# Nanobody mutations against a shikimate kinase

How does a binder cover a surface where oily side chains, acids and arginines lie side by side? This site on shikimate kinase from Planctomycetota spans helices, loops and a short strand, and any polar group buried there needs a partner to replace the water it loses. All structures and binding effects here are predictions, as none of these nanobodies has been made or assayed.

Target sequence: MHIYLLGFRGCGKTTVGQRLAHRLGIPFIDTDLLIEAEASKSIAAIFSDEGEQGFRDREEQAIEQCSRRRCATVISLGGGAVLRPANRQRICRTGRRIWLTASPRTHYQRMQSDGSTADRRPALTDRDAFSEITEVLQQREPLYAEVAEKVLSTEDKTPDQIVEEIANWLIDIDWRDADG

Starting nanobody: QVQLVESGGGSVQAGGSLRLSCAASGNISIIVLMGWFRQGPGKEREGVASIDPEVGDTYYTDSVKGRFTISQDNAKNTIYLQMNSLKPEDTAMYFCAGLDFDPGPSKNLLGTYYWGRGTQVTVSS

Here is the predicted structure of the unmutated complex.
């Protein structure tokens, strides 16, 4: 039984996921990083070479691979992983699902301050960036809601506070299995 | 905490074969993907092949598909790269690598590669 972290980019899935995995003493996998490592190229290069469909095919393959691990693992999913029904069905069969939420403004701010310091995109306006994030969130939120067992806001919380909330919930539901 | 030691490099004529080995030791349970990279003269280091040691799935860069095979012996904590139909373009220093996404509370978010020292493969025409 794995632990899947869901949410749009900038919700803190990777930071929370790494700390949660460390706290539980289990491995951590970020599926976007796994995709890049296995493809031997960046996600940007995958999009350029193979289009979005190529990336989604690799994403589905990576989720299927992670789902077959025998050891419980914390798995941070890409924000678009829920778009394909096969991915939703697989994560529901193989693990616990936690949706980390944030407001569109918080997503925007965290994406700009992300430690990876991705390319500064030419800003048209903050309104244009909010509109993009809001539109994507509106599209995806029903799908996050469909699969999530726990919804947890990241607003005004430290990563360690979020990890403690997740850990307490996991204990409450006896997350490893019904007979454990 | 993870050590990776390569062996099996050497010189061979084009069309020949070599088998590389990489023995892993230390806290290897944190490694979620193992594989081989190579760096040829004047080139950047590039990925060659990888294997998920738990589930067994394998991945290859296009230039080696059909010619190279990655495999593992989990009892020995060792991965192998069987290189067949070698070409002069395959001449490179070959590095074993292991990927850990969670090396501890102070690690960067991109994960950590552990590297071997490399083994030279030279293919003469």
């Amino acid at each position: 039984m794995h632990i899947y972290l869901l949410g749009f980019r900038g919700c803190g899935k990777t930071t929370v996921g790494q700390r949660l995995a460390h706290r539980l003493g289990i491995p951590f996998i970020d599926t976007d990083l796994l995709i890049e490592a296995e493809a031997s190229k960046s996600i940007a290069a995958i999009f350029s070479d193979e289009g979005e469909q190529g990336f989604r095919d690799r994403e589905e393959q990576a989720i299927e691979q992670c789902s077959r691990r025998r050891c419980a693992t914390v798995i941070s999913l890409g924000g678009g992983a829920v778009l394909r029904p096969a991915n939703r069905q697989r994560i529901c069969r193989t693990g616990r699902r936690i949706w980390l939420t944030a407001s569109p403004r918080t997503h925007y701010q965290r994406m700009q301050s992300d430690g990876s310091t991705a390319d500064r995109r030419p800003a048209l306006t903050d309104r244009d960036a909010f509109s993009e994030i809001t539109e994507v969130l509106q599209q995806r939120e029903p799908l996050y809601a469909e699969v999530a067992e726990k919804v947890l806001s990241t607003e005004d919380k430290t990563p360690d506070q979020i990890v403690e909330e997740i850990a307490n919930w996991l204990i409450d539901i006896d997350w490893r299995d019904a007979d454990g | 905490q993870v050590q990776l030691v390569e062996s099996g490099g050497g010189s061979v004529q084009a069309g020949g074969s070599l088998r590389l080995s990489c023995a892993a030791s230390g806290n290897i349970s944190i490694i979620v993907l193992m594989g081989w990279f190579r760096q040829g003269p004047g080139k950047e280091r590039e990925g060659v092949a990888s294997i998920d040691p738990e589930v067994g799935d394998t991945y290859y860069t296009d230039s080696v598909k059909g010619r190279f095979t990655i495999s593992q012996d989990n009892a020995k904590n060792t991965i192998y790269l069987q290189m067949n139909s070698l070409k002069p373009e395959d001449t490179a220093m070959y590095f074993c690598a292991g990927l850990d996404f969670d090396p501890g509370p102070s690690k960067n978010l991109l994960g950590t590669y552990y590297w071997g020292r490399g083994t030279q493969v030279t293919v003469s025409s």

Numbering runs sequentially along each chain. Initially, the binder's CDR1 loop rests against target I29, A37 and E38, CDR2 faces target Q65, R68 and R69, and CDR3 covers the strand at target F28 to D30. Each design mutates the incumbent, the best binder so far, and is compared with it.

## D52→Y/L110→I

What happens with tyrosine at CDR2 position 52 and isoleucine at CDR3 position 110? The design ranks far lower. In the incumbent, D52 hydrogen-bonds to target Q65 and forms a salt bridge with R69, while L110 only grazes target L33. The mutant cannot be placed reliably on the target. Losing the aspartate is the likelier cause, but the mutations are not separated.

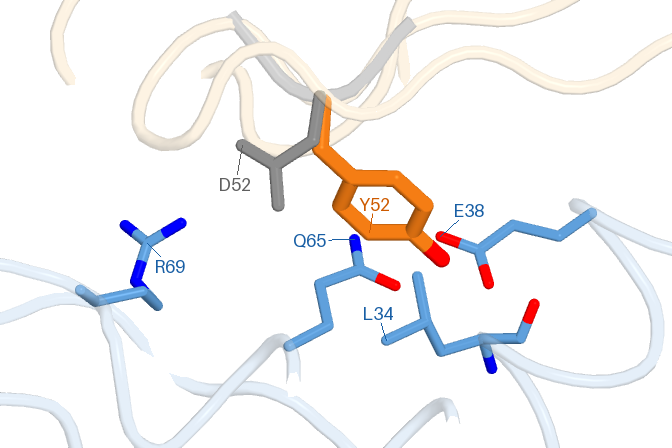
D52→Y overlaid on the incumbent's pose near target L34, E38, Q65 and R69, with the old side chain gray, the new one orange and target residues blue. Here and below, any dashes link polar atoms that lie close in one sampled model; the text counts only contacts that most of the models share.

## E54→L/L109→F

How do leucine in CDR2 and phenylalanine in CDR3 fare together? They underperform badly in silico. Binder E54 forms a salt bridge with target R69 and hydrogen-bonds to the backbone of R70 and C71, which a leucine side chain cannot do. Binder L109 lies against target T14 and T15. The mutant's binding geometry is uncertain, and either change could be responsible.

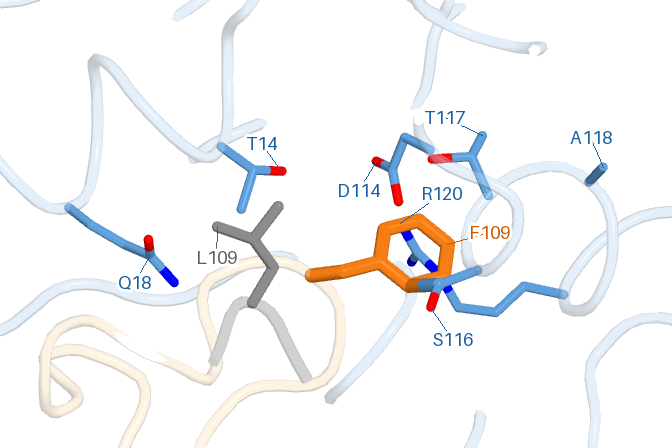
L109→F near target T14, Q18, D114, S116 and R120.

## L109→H

What does histidine alone do at position 109? The ranking stays about level, and the incumbent remains. Leucine's contacts with target T14 and T15 disappear, and histidine finds no consistent partner, suggesting that those contacts contribute little.

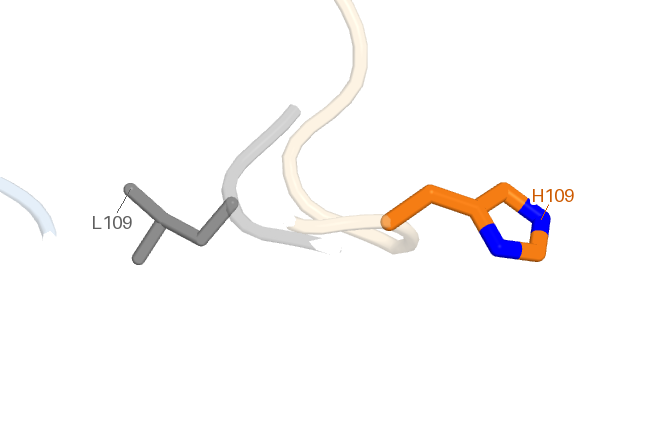
L109→H with the old binder overlaid on the new pose and no target residue near enough to draw.

## F101→R

What follows when arginine replaces this CDR3 phenylalanine? The modelled interaction gets much weaker. F101 lies across target F28, I29, D30, L33 and L34, with a hydrogen bond from its backbone to Q18. Arginine instead touches target P27 and sits near R69, where like charges probably repel. The binder shifts, and new contacts from its L99, D102 and P103 do not make up the loss.

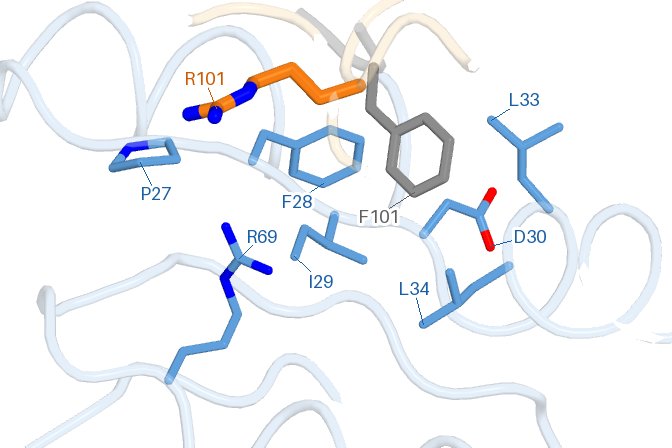
F101→R among target P27 to D30, L33, L34 and R69.

## F101→Q

And glutamine at the same position? This design ranks higher and becomes the incumbent. Q101 keeps the backbone hydrogen bond to target Q18 and the packing against F28, I29, D30 and L33. It gives up target L34 but adds a hydrogen bond to the backbone of D30. A neutral amide plausibly suits this strand because it can both cover it and satisfy a backbone polar group.

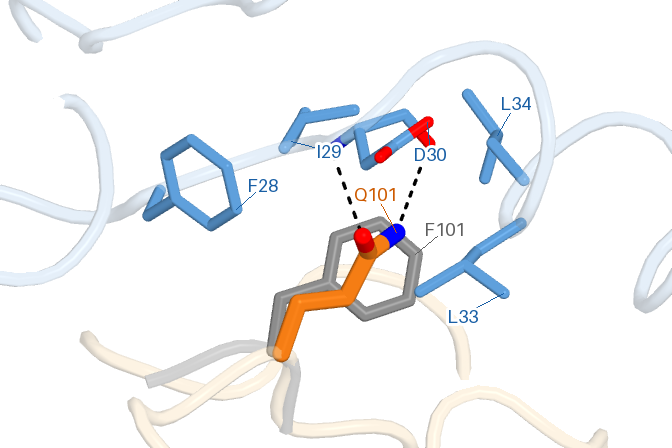
F101→Q beside target F28, I29, D30, L33 and L34.

## D102→R/P103→L

What comes of changing the next two CDR3 residues? The modelled interaction gets stronger, and both mutations carry forward alongside Q101. Whereas D102 only brushes target Q18 and H22, arginine stretches along A21, H22, P27 and F28 and hydrogen-bonds to the backbone of I26. Position 103 scarcely reaches target Q18 before or after. The contacts point to arginine's long chain and polar tip, though removing proline may also alter the loop.

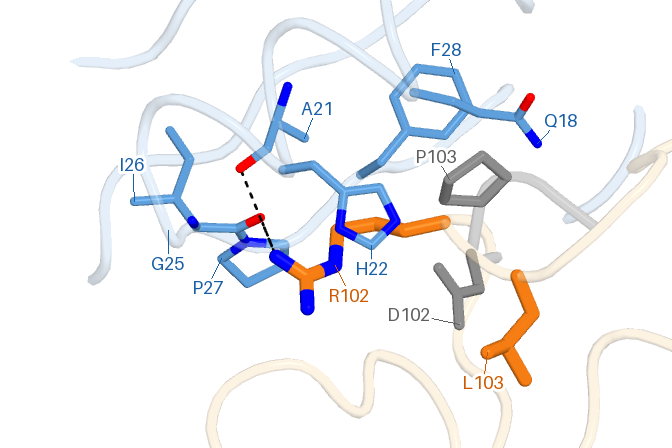
D102→R/P103→L with target Q18, A21, H22 and G25 to F28.

## G104→K

Does a lysine in place of this CDR3 glycine matter? The predicted effect is neutral, so glycine stays. Both residues merely skim target Q18, and the added charge finds no partner on the target.

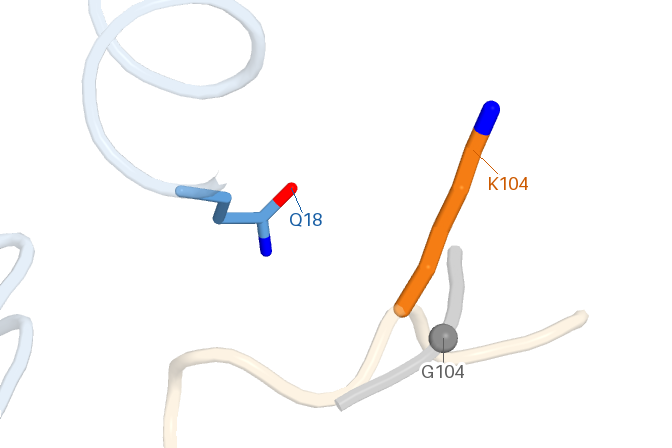
G104→K next to target Q18.

## R102→F

How does an aromatic ring compare with arginine at position 102? It ranks worse, and R102 is retained. The packing against target A21, H22, P27 and F28 goes, as does the bond to I26, leaving F102 with a hydrogen bond from its backbone to Q18. Elsewhere, binder Q101 loses its bond to target Q18, and binder D52 its salt bridge. This supports a role for arginine itself in the earlier gain.

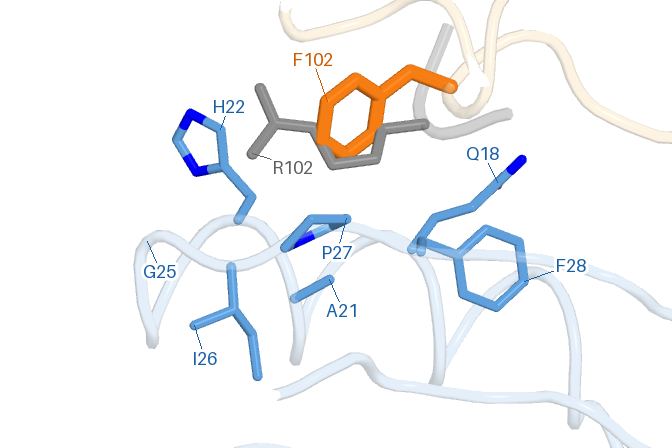
R102→F facing target Q18, A21, H22 and G25 to F28.

## D52→N/Y59→R

What if CDR2 loses an acid and gains a base? The predicted effect is strongly negative. N52 hardly reaches target Q65 and R69, the aspartate's partners. R59 still touches target E38 but trades tyrosine's hydrogen bonds to E38 and Q65 for one to Q61. Binder E54 and V55 also lose contacts, suggesting a loosened loop, though neither mutation can be blamed alone.

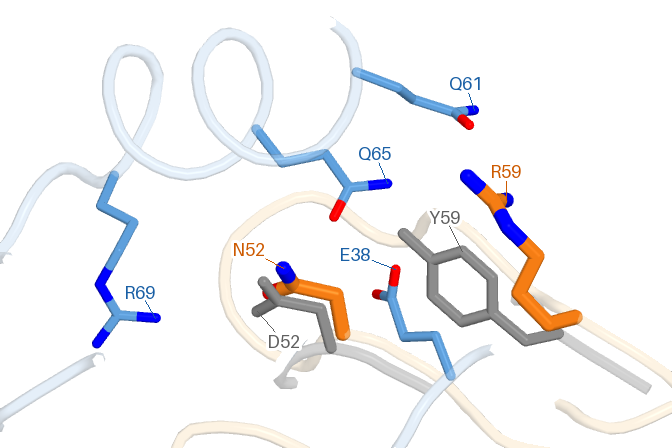
D52→N/Y59→R with target E38, Q61, Q65 and R69.

## L33→I/D57→E

How are conservative swaps in CDR1 and CDR2 received? The design ranks far worse. Binder L33 rests on target A37 and E38, whereas isoleucine meets L34 and E38. E57 keeps the salt bridge to target R68, remains near the acidic E64 and adds contact with Q65. These modest differences do not explain so large a drop.

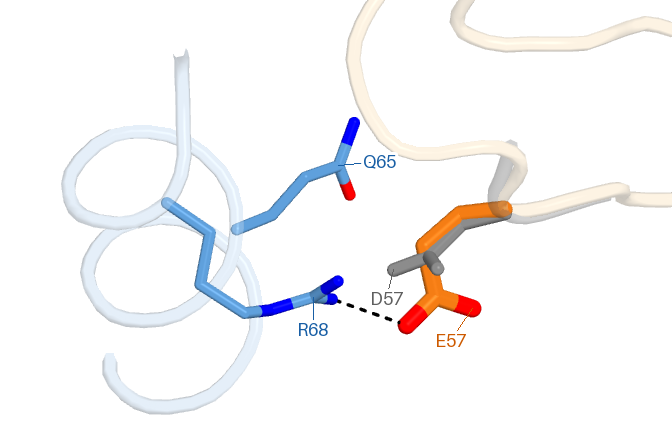
D57→E beside target Q65 and R68.

## L33→Y

What does tyrosine do at CDR1 position 33? The modelled interaction weakens sharply. Yet tyrosine keeps contact with target A37 and E38, adds L34 and hydrogen-bonds to the backbone of A37. The contacts do not account for the loss; the position may depend on leucine's particular shape.

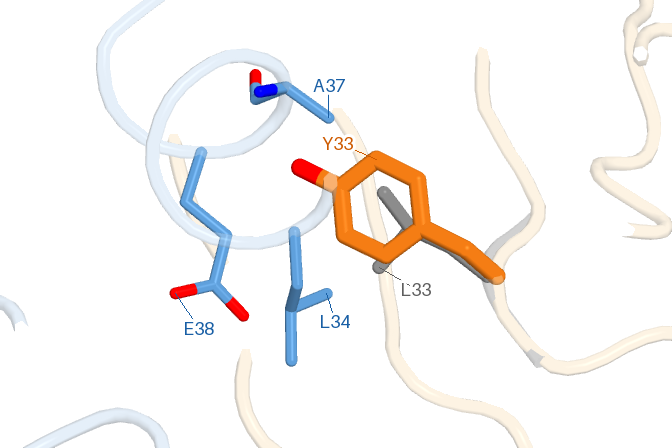
L33→Y against target L34, A37 and E38.

## K107→T

Does shortening this CDR3 lysine to threonine make a difference? The design ranks about the same and is not adopted. Lysine leans on target S116, which threonine only grazes, so that contact appears dispensable.

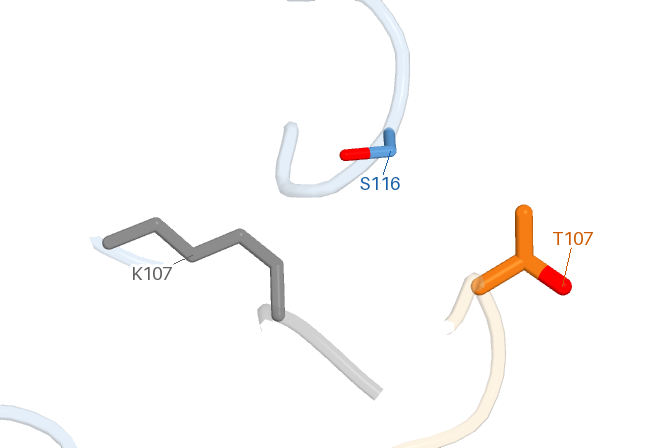
K107→T near target S116, with the old binder overlaid on the new pose.

## Y59→N

How does asparagine compare with tyrosine at CDR2 position 59? The two perform about equally in silico, and Y59 stays. Asparagine still touches target E38 but lacks the hydrogen bonds to E38 and Q65. New contacts, from binder L33 to target L34 and binder D57 to target Q65, may compensate.

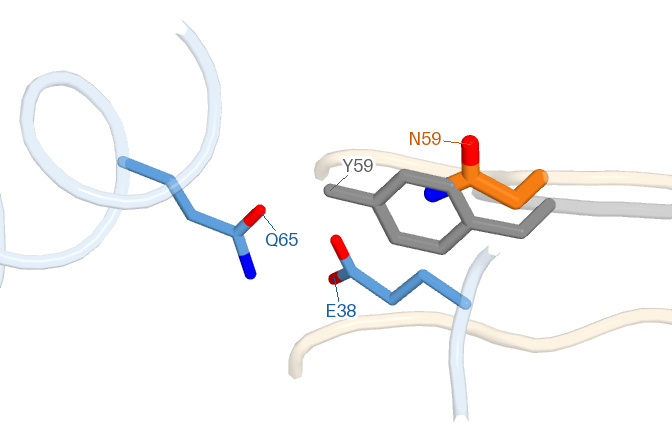
Y59→N with target E38 and Q65.

## Y59→L

And leucine there? It ranks far lower. Like asparagine, it touches target E38 and loses both hydrogen bonds, so the missing bonds alone cannot explain the result. One inference is that a purely nonpolar side chain sits poorly beside target E38 and Q65, where tyrosine and asparagine each offer a neutral polar group.

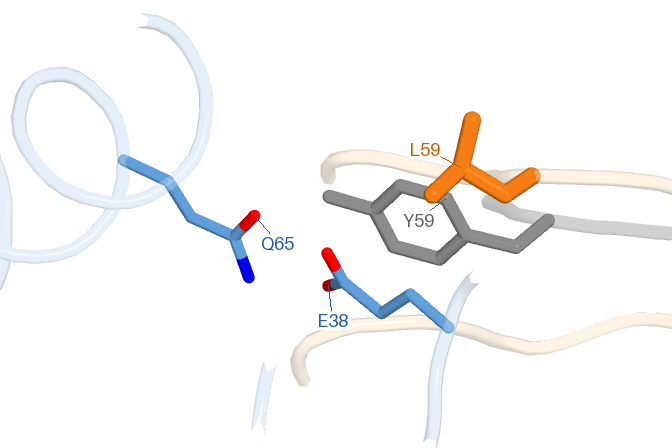
Y59→L with target E38 and Q65.

## I30→S/E54→D

What do smaller side chains do at these CDR1 and CDR2 positions? The ranking is essentially unchanged, and neither is kept. Binder position 30 stays marginal, near target P27. E54 touches target R69 and C71 and bonds to the backbone of C71; D54 bonds to the backbone of both R70 and C71 and forms a salt bridge with R70. Binder Y59 loses its bond to target E38, possibly offsetting those additions.

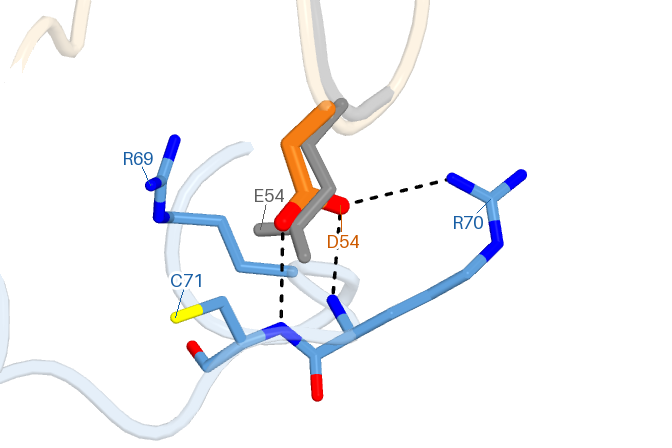
E54→D beside target R69, R70 and C71.

## L33→F/S106→Q

What results from phenylalanine in CDR1 with glutamine in CDR3? The pair underperforms by a wide margin in silico. F33 adds target L34 to leucine's contacts with A37 and E38. S106 only skims target T14, L33 and R120, and glutamine makes no lasting contact. The resemblance to L33→Y casts suspicion on the ring, without isolating it.

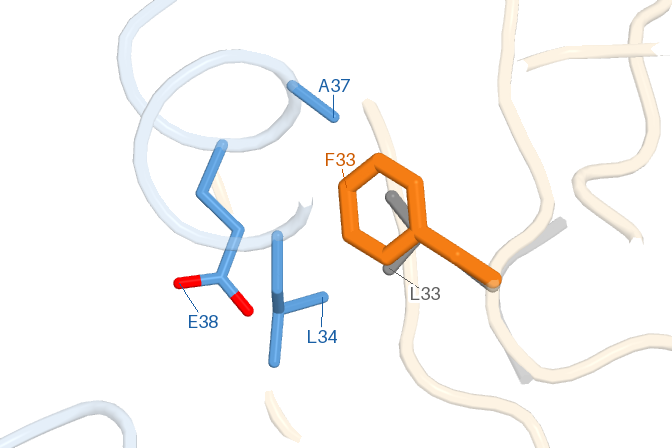
L33→F against target L34, A37 and E38.

## Y59→R/L99→P

How does arginine at position 59 fare alongside a CDR3 proline? The predicted effect is large and negative. R59 replaces tyrosine's hydrogen bonds with a salt bridge to target E38 and a bond to Q61. P99 meets target L33, whereas leucine just brushes A37. However, binder Q101 loses packing against target D30, and binder R102 against A21 and P27. Proline may distort CDR3, but both designs containing R59 fare poorly, so the cause remains open.

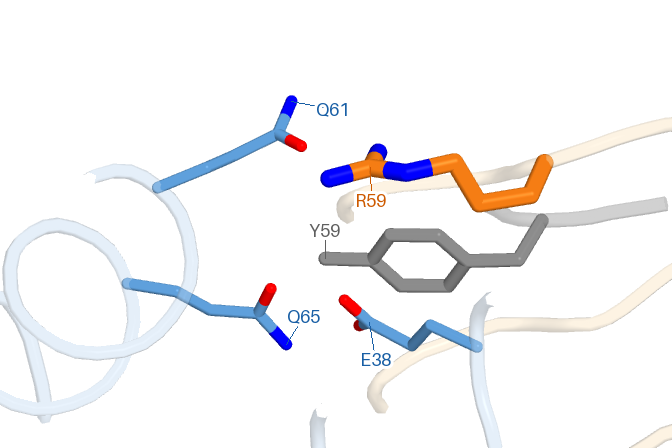
Y59→R with target E38, Q61 and Q65.

## What this target wants from a binder

The best design overall carries F101→Q/D102→R/P103→L. It ranks far higher than the start, and its interface is predicted with confidence.

Final sequence: QVQLVESGGGSVQAGGSLRLSCAASGNISIIVLMGWFRQGPGKEREGVASIDPEVGDTYYTDSVKGRFTISQDNAKNTIYLQMNSLKPEDTAMYFCAGLDQRLGPSKNLLGTYYWGRGTQVTVSS

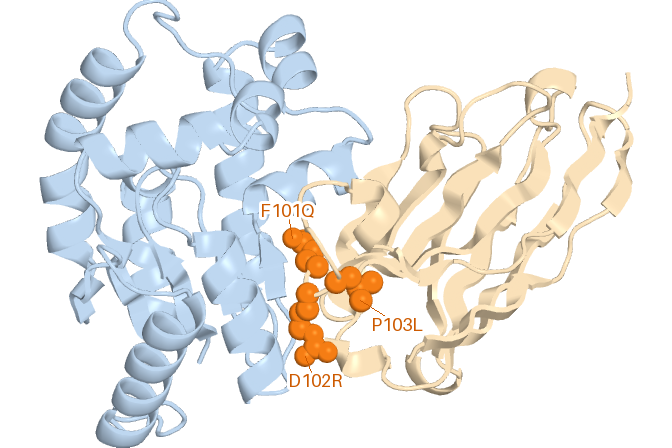
The final complex, with the target pale blue, the binder pale orange and the side chains of F101→Q/D102→R/P103→L as orange spheres.

In CDR3, the predictions favor side chains that both pack and hydrogen-bond to the target's backbone: glutamine at 101 for target D30, and arginine at 102 for target I26. Arginine at 101 and phenylalanine at 102 are disfavored, while positions 104, 107 and 109 tolerate the single mutations tried.

In CDR2, the favored designs keep acids at 52, 54 and 57, facing the arginine-rich stretch from target R68 to C71, with binder V55 packed against it. The evidence for those acids comes from contacts and paired mutations. Position 59 does best with neutral, polar tyrosine or asparagine, and poorly with leucine.

In CDR1, the predictions favor keeping leucine at 33 against target A37 and E38, and avoiding aromatic rings there even though they touch more of the target.